The target is the NFACT RNA-binding domain-containing protein from Yasminevirus sp. GU-2018.

Target sequence, possibly a single domain of that protein: MKDYEYESAQDECVYKIRVGESAQENWDLIDASNQNDVWFHVEGHPSCHVVLSLEDRKKKPHKSVINYCASLCKEGSKLKDSRNTVIIYTEIKNVKKADKPGAVYTKQTKTVKI

Starting binder, a nanobody numbered sequentially along its chain: DVQLQESGGGLVQAGGSLRLSCAASGSLSEHFLLGWWRQAPGKEREFVARILLRKHERLADSVKGRFTISIDSAENTLALQMNRLKPEDTAVYYCFAIGDGEYWGQGTQVTVSS

Every structure and binding outcome here comes from computation, and none has been measured in an experiment.

Does changing the binder's Leu53 to Tyr enhance binding to the target? Yes, predicted binding is far stronger than for the starting design. Leu53, in the CDR2 loop, rests against the target's Tyr6, on a strand, and Tyr68, on a helix. Tyrosine keeps both contacts, and its backbone now makes a hydrogen bond to Tyr68. An aromatic ring probably suits these two aromatic neighbours and may settle the loop where that bond can form. The variant becomes the reference, the best design so far, on which further edits are made.

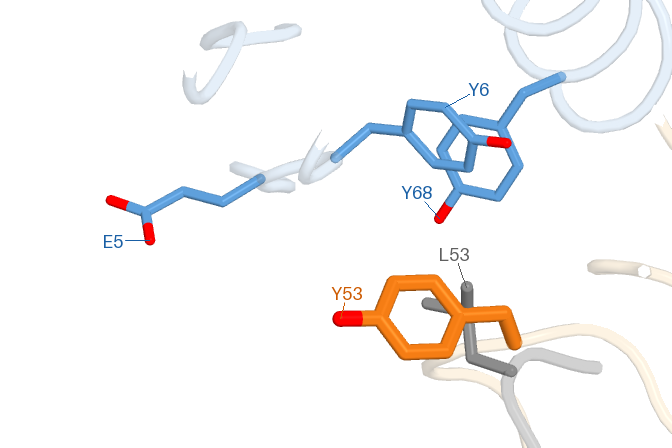
Leu53 to Tyr beside the target's Glu5, Tyr6 and Tyr68, with the old side chain in gray, the new one in orange and target residues in blue. These views use one predicted model apiece and draw its polar contacts as dashes; the text goes by what most predictions agree on, which may be fewer bonds.

Which binds the target more strongly, the reference or a variant with Arg58 to Glu? The reference does, by a wide predicted margin. Arg58, in CDR2, forms a salt bridge with the target's Asp81 and lies against Lys80, despite their shared positive charge. Glutamate keeps no lasting contact. Reversing the charge might seem to suit the lysine, but it removes the salt bridge and brings an acid toward Asp81, which likely matters more. Arg58 stays.

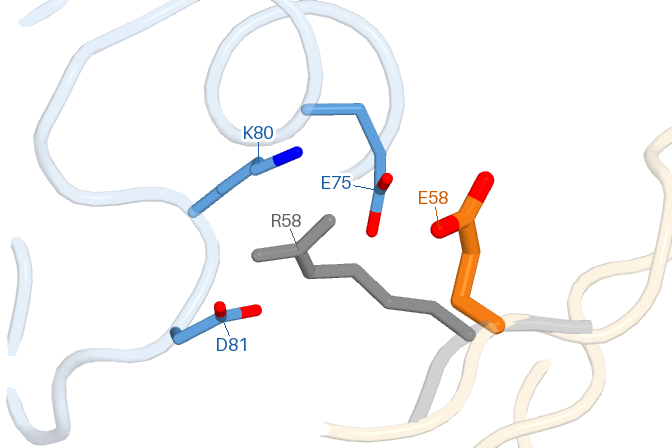
Arg58 to Glu, with the target's Glu75, Lys80 and Asp81.

Does Arg54 to Asn leave the binder better or worse off than the reference? Much worse, the prediction says. Arg54, also in CDR2, only grazes the target's Tyr4, Glu5 and Tyr68, and asparagine makes no consistent contact at all. Such light contacts do not explain so large a drop, though a positive charge near Glu5 may be useful. The edit is dropped.

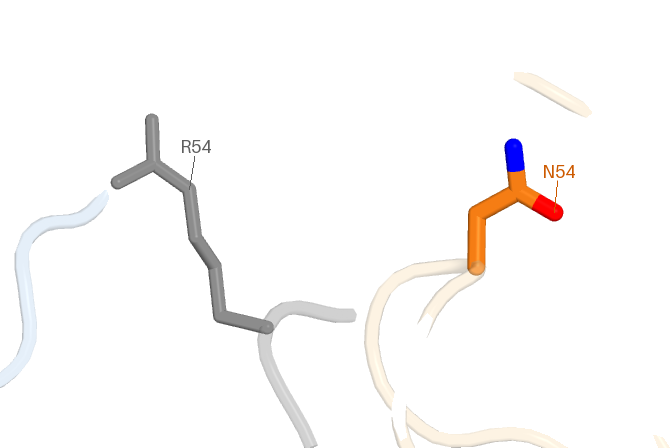
Arg54 to Asn, with the old binder laid onto the new pose and no target residue near enough to draw.

Might the Arg50 to Glu variant be expected to bind more poorly? Yes, far poorer binding is expected. In the reference, this CDR2 arginine forms salt bridges with the target's Glu75 and Asp81 and a hydrogen bond to the backbone of Lys80. The variant cannot be placed on the target with confidence, so its contacts are unknown. Repulsion is a plausible cause, since an acid replaces the partner of two other acids. Arg50 is retained.

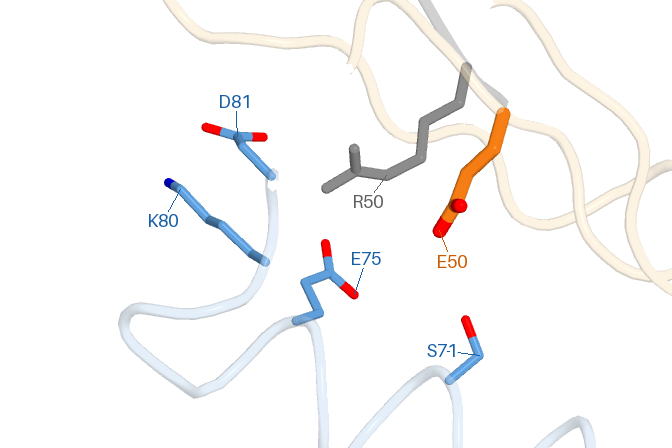
Arg50 to Glu, with the target's Ser71, Glu75, Lys80 and Asp81.

Can you tell whether binding gets worse or better with Phe32 to Met? It is predicted to get much worse. Phe32, in CDR1, sits against the target's Tyr6 and the helix residues Asn67, Tyr68 and Ser71. Methionine keeps only Tyr68, although the binder's Ile98 picks up a contact with Asn67. Both side chains are hydrophobic, so the difference probably lies in shape, with a flexible chain covering less of this surface than a flat ring. The reference keeps Phe32.

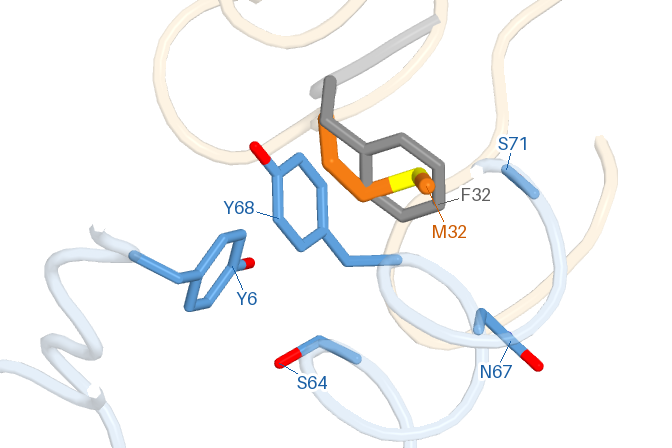
Phe32 to Met among the target's Tyr6, Ser64, Asn67, Tyr68 and Ser71.

Is binding worse or better with Arg54 to Val? Far worse, as modelled. Arginine's faint contacts with the target's Tyr4, Glu5 and Tyr68 give way to no stable contact, and the binder's Phe32 loses touch with Ser71. A small hydrophobic residue thus fares poorly, as the small polar one did. Both lack arginine's reach and charge, either of which could matter. Valine is not kept.

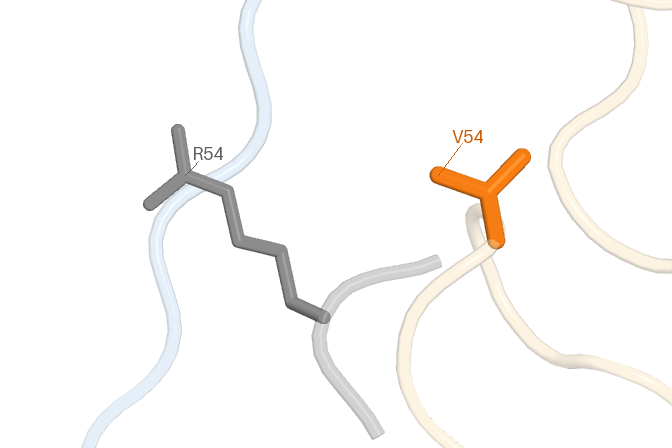
Arg54 to Val, with the old binder overlaid on the new pose and no target residue within drawing range.

Does Leu52 to Thr enhance binding? No, it sharply reduces predicted binding. Leu52, in CDR2, leans on Tyr68 and Glu75 of the target's helix. With threonine, no trustworthy arrangement of the complex emerges. Threonine is shorter, more polar and branched close to the backbone, so it may be unable to cover the helix as leucine does. The reference is unchanged.

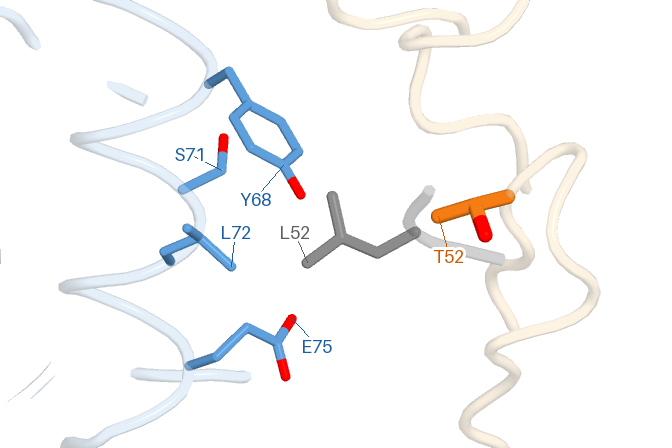
Leu52 to Thr, with the variant laid onto the earlier design's pose beside the target's Tyr68, Ser71, Leu72 and Glu75.

How does Asp100 to Asn rank against the reference? The reference is predicted to bind far more strongly. Asp100, in CDR3, lies against the target's Lys63, whereas asparagine only brushes His62, Lys63, Ser64 and Asn67. Elsewhere in the binder, Arg50 gains packing against Glu75 and Phe32 loses Ser71. Aspartate and asparagine are nearly the same shape, which suggests that the negative charge near Lys63 is useful, even though no salt bridge is seen. Asp100 remains.

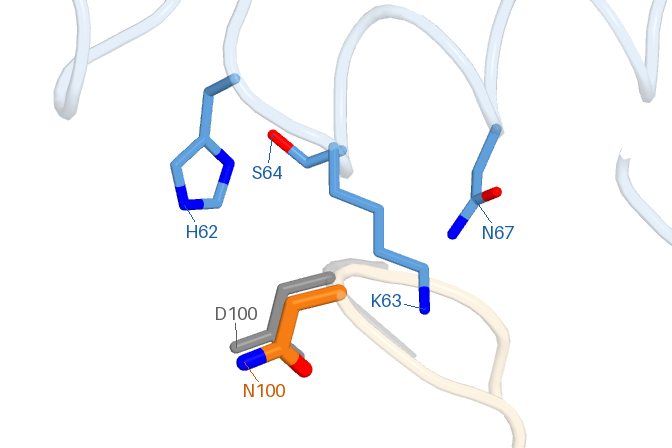
Asp100 to Asn near the target's His62, Lys63, Ser64 and Asn67.

Would Gly99 to Ala leave binding better or worse? The prediction is much worse. The backbone of Gly99, in CDR3, makes a hydrogen bond to the target's Asn67, and alanine preserves it. The larger changes are in CDR1, where the binder's Phe32 loses Tyr6, Asn67 and Tyr68, while His31 moves against Tyr6 and hydrogen-bonds to the backbone of Glu7. The binder's Arg50 also gains packing against Glu75. Even a methyl group at position 99 seems enough to unseat Phe32, and the new contacts apparently do not compensate. Glycine stays.

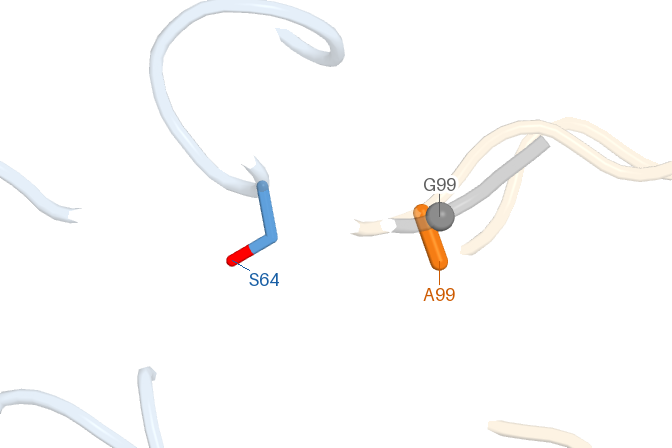
Gly99 to Ala beside the target's Ser64.

Should we expect the Gly99 to Tyr variant to bind more poorly? Yes, poorer binding is predicted, though the drop is smaller than with alanine. Tyrosine keeps the backbone bond to the target's Asn67 and adds a contact with Ser64. Again the binder's Phe32 loses Tyr6, Asn67 and Tyr68, while His31 engages Tyr6 and Glu7. A small and a large side chain cause much the same rearrangement, suggesting that glycine's lack of a side chain is what suits this spot. The Ser64 contact may recover part of the loss, but the edit is set aside.

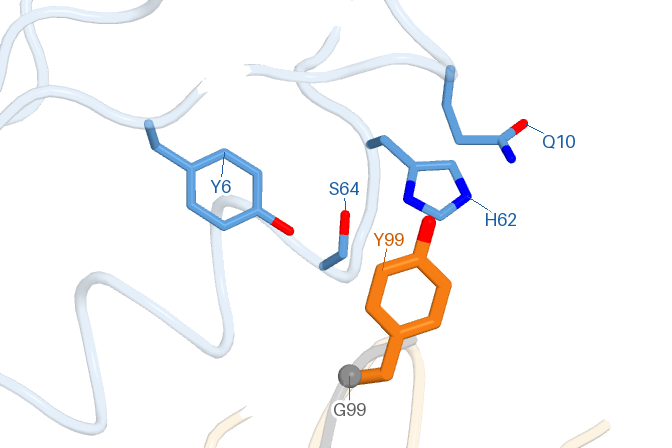
Gly99 to Tyr, with the target's Tyr6, Gln10, His62 and Ser64.

Can you say which way binding goes with Arg54 to His? It is predicted to fall steeply. Where arginine skims the target's Tyr4, Glu5 and Tyr68, histidine presses against Glu5 and hydrogen-bonds to its backbone. These firmer contacts do not account for the result. Asparagine, valine and histidine are all shorter than arginine and mostly or wholly uncharged, so a long, positive side chain may be what this acidic stretch of the target favors. Arg54 is kept.

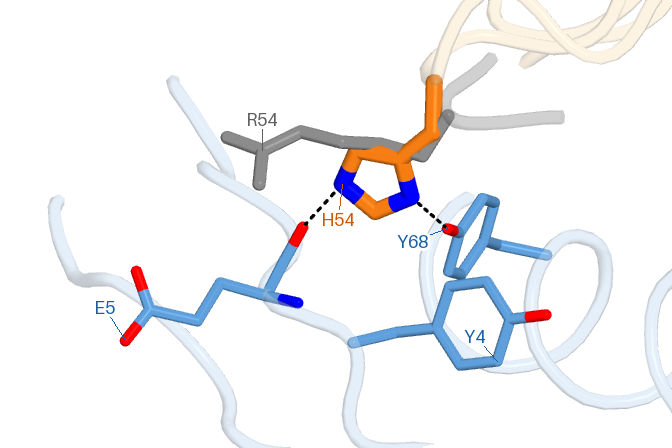
Arg54 to His beside the target's Tyr4, Glu5 and Tyr68.

Is binding worse or better with Phe32 to Tyr? Much worse, by prediction. Phenylalanine contacts the target's Tyr6, Asn67, Tyr68 and Ser71, but the tyrosine variant yields no reliable model of the complex. The only addition is a hydroxyl group, which may lack room or a hydrogen-bonding partner. Together with the methionine result, this points to a site closely fitted to phenylalanine, which stays in place.

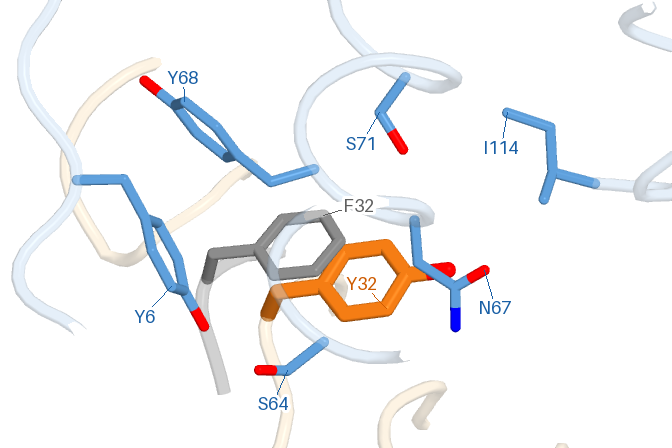
Phe32 to Tyr among the target's Tyr6, Ser64, Asn67, Tyr68, Ser71 and Ile114.

Does Glu102 to Val enhance binding? Yes, predicted binding improves. Glu102, in CDR3, hardly reaches the target's Ile114, whereas valine sits against it. The binder's framework residue Trp37 also gains a contact with Asp81. A compact hydrophobic side chain is probably a better neighbour for isoleucine than a charged one that prefers water. This variant, carrying Tyr53 and Val102, becomes the reference.

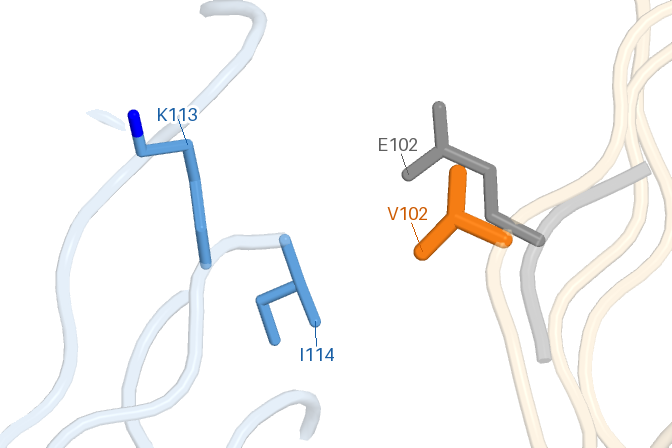
Glu102 to Val beside the target's Lys113 and Ile114.

Which binds more strongly, the reference or a variant with Leu52 to Met? The variant is predicted to be stronger. Leucine touches the target's Tyr68 and Glu75, while methionine keeps Tyr68 and trades Glu75 for Ser71 and Leu72. Its longer, unbranched chain seems able to lie along the helix and reach a hydrophobic partner, which would also fit the poor result with short, polar threonine. Met52 joins Tyr53 and Val102 in the reference.

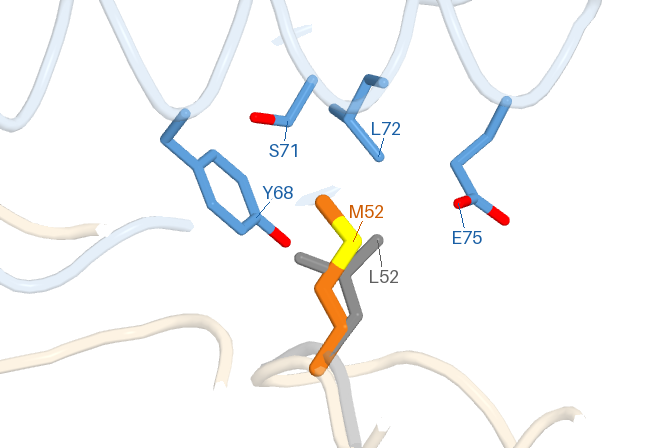
Leu52 to Met against the target's Tyr68, Ser71, Leu72 and Glu75.

Does Ile98 to His leave the binder better or worse off? Worse, according to the prediction. Ile98, in CDR3, has only glancing contact with the target's Asn67 and Ser71. Histidine lies against Asn67 and Ile114 and makes a hydrogen bond to Ser71. However, the binder's Phe32 loses Tyr6, and its Trp104 loses Arg83. The local gains may come at the price of shifting the binder away from more useful contacts. Ile98 stays.

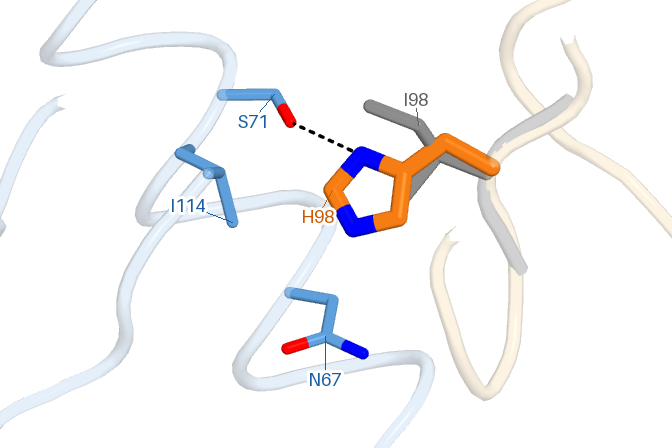
Ile98 to His, with the target's Asn67, Ser71 and Ile114.

Might Met52 to Phe be expected to weaken binding? Yes, weaker binding is expected. Phenylalanine keeps methionine's contacts with the target's Tyr68, Ser71 and Leu72 and adds Glu75. Yet the binder's Tyr53 loses both its packing and its backbone hydrogen bond with Tyr68, and its Lys55 loses Leu72. The rigid ring probably pushes the neighbouring part of CDR2 off the helix. Position 52 appears to need hydrophobic reach without too much bulk, and methionine is retained.

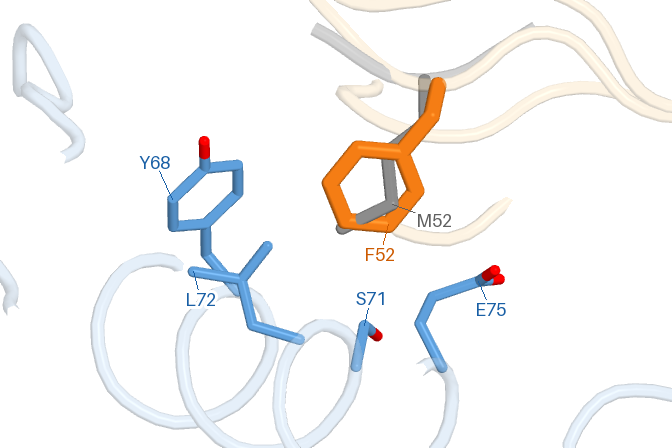
Met52 to Phe against the target's Tyr68, Ser71, Leu72 and Glu75.

The best design overall carries Leu53 to Tyr, Glu102 to Val and Leu52 to Met. It is predicted to bind far better than the starting nanobody, with a confidently modelled interface.

Final sequence: DVQLQESGGGLVQAGGSLRLSCAASGSLSEHFLLGWWRQAPGKEREFVARIMYRKHERLADSVKGRFTISIDSAENTLALQMNRLKPEDTAVYYCFAIGDGVYWGQGTQVTVSS

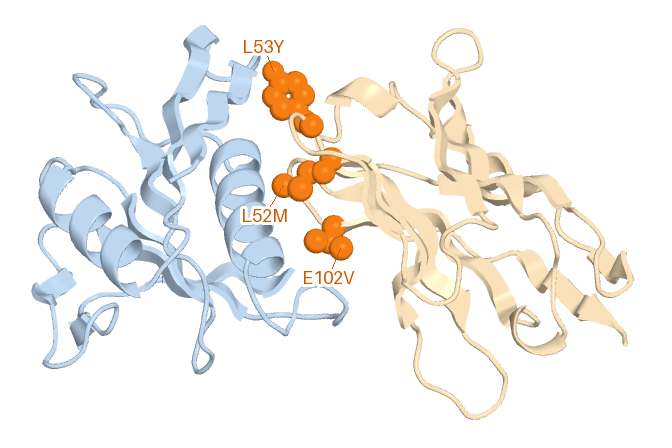
The final complex, with the target in pale blue, the binder in pale orange and the side chains that differ from the start as orange spheres.

The predictions favor a binder that closely covers the target's Tyr6 and the helix face from Asn67 to Leu72. That calls for phenylalanine at binder position 32, tyrosine at 53 and flexible methionine at 52. Glycine at 99 bonds to Asn67 through its backbone and seems to let Phe32 stay seated. Valine is preferred to glutamate at 102, although its contact with Ile114 is not a prominent feature of the final model.

Around this core, the predictions favor complementary charges. The binder's Arg50 and Arg58 pair with the acidic patch formed by the target's Glu75 and Asp81, while Arg54 is favored near Tyr4 and Glu5, and Asp100 near Lys63. In the final model, the binder's Lys55 also engages Tyr4, Leu72 and Glu75, and its framework residues Trp37, Arg45, Phe47 and Trp104 cover the target's loop from Asp81 to Arg83, though no edit tests these positions.

The computed results argue against acids at binder positions 50 and 58, removing the charge at 54 or 100, adding a side chain at 99, replacing Phe32 even with a close relative, and putting a short polar residue or a bulky ring at 52. They also warn against judging an edit by its own contacts alone, since His98 and Phe52 each touch more of the target while other binder residues lose contact and predicted binding falls.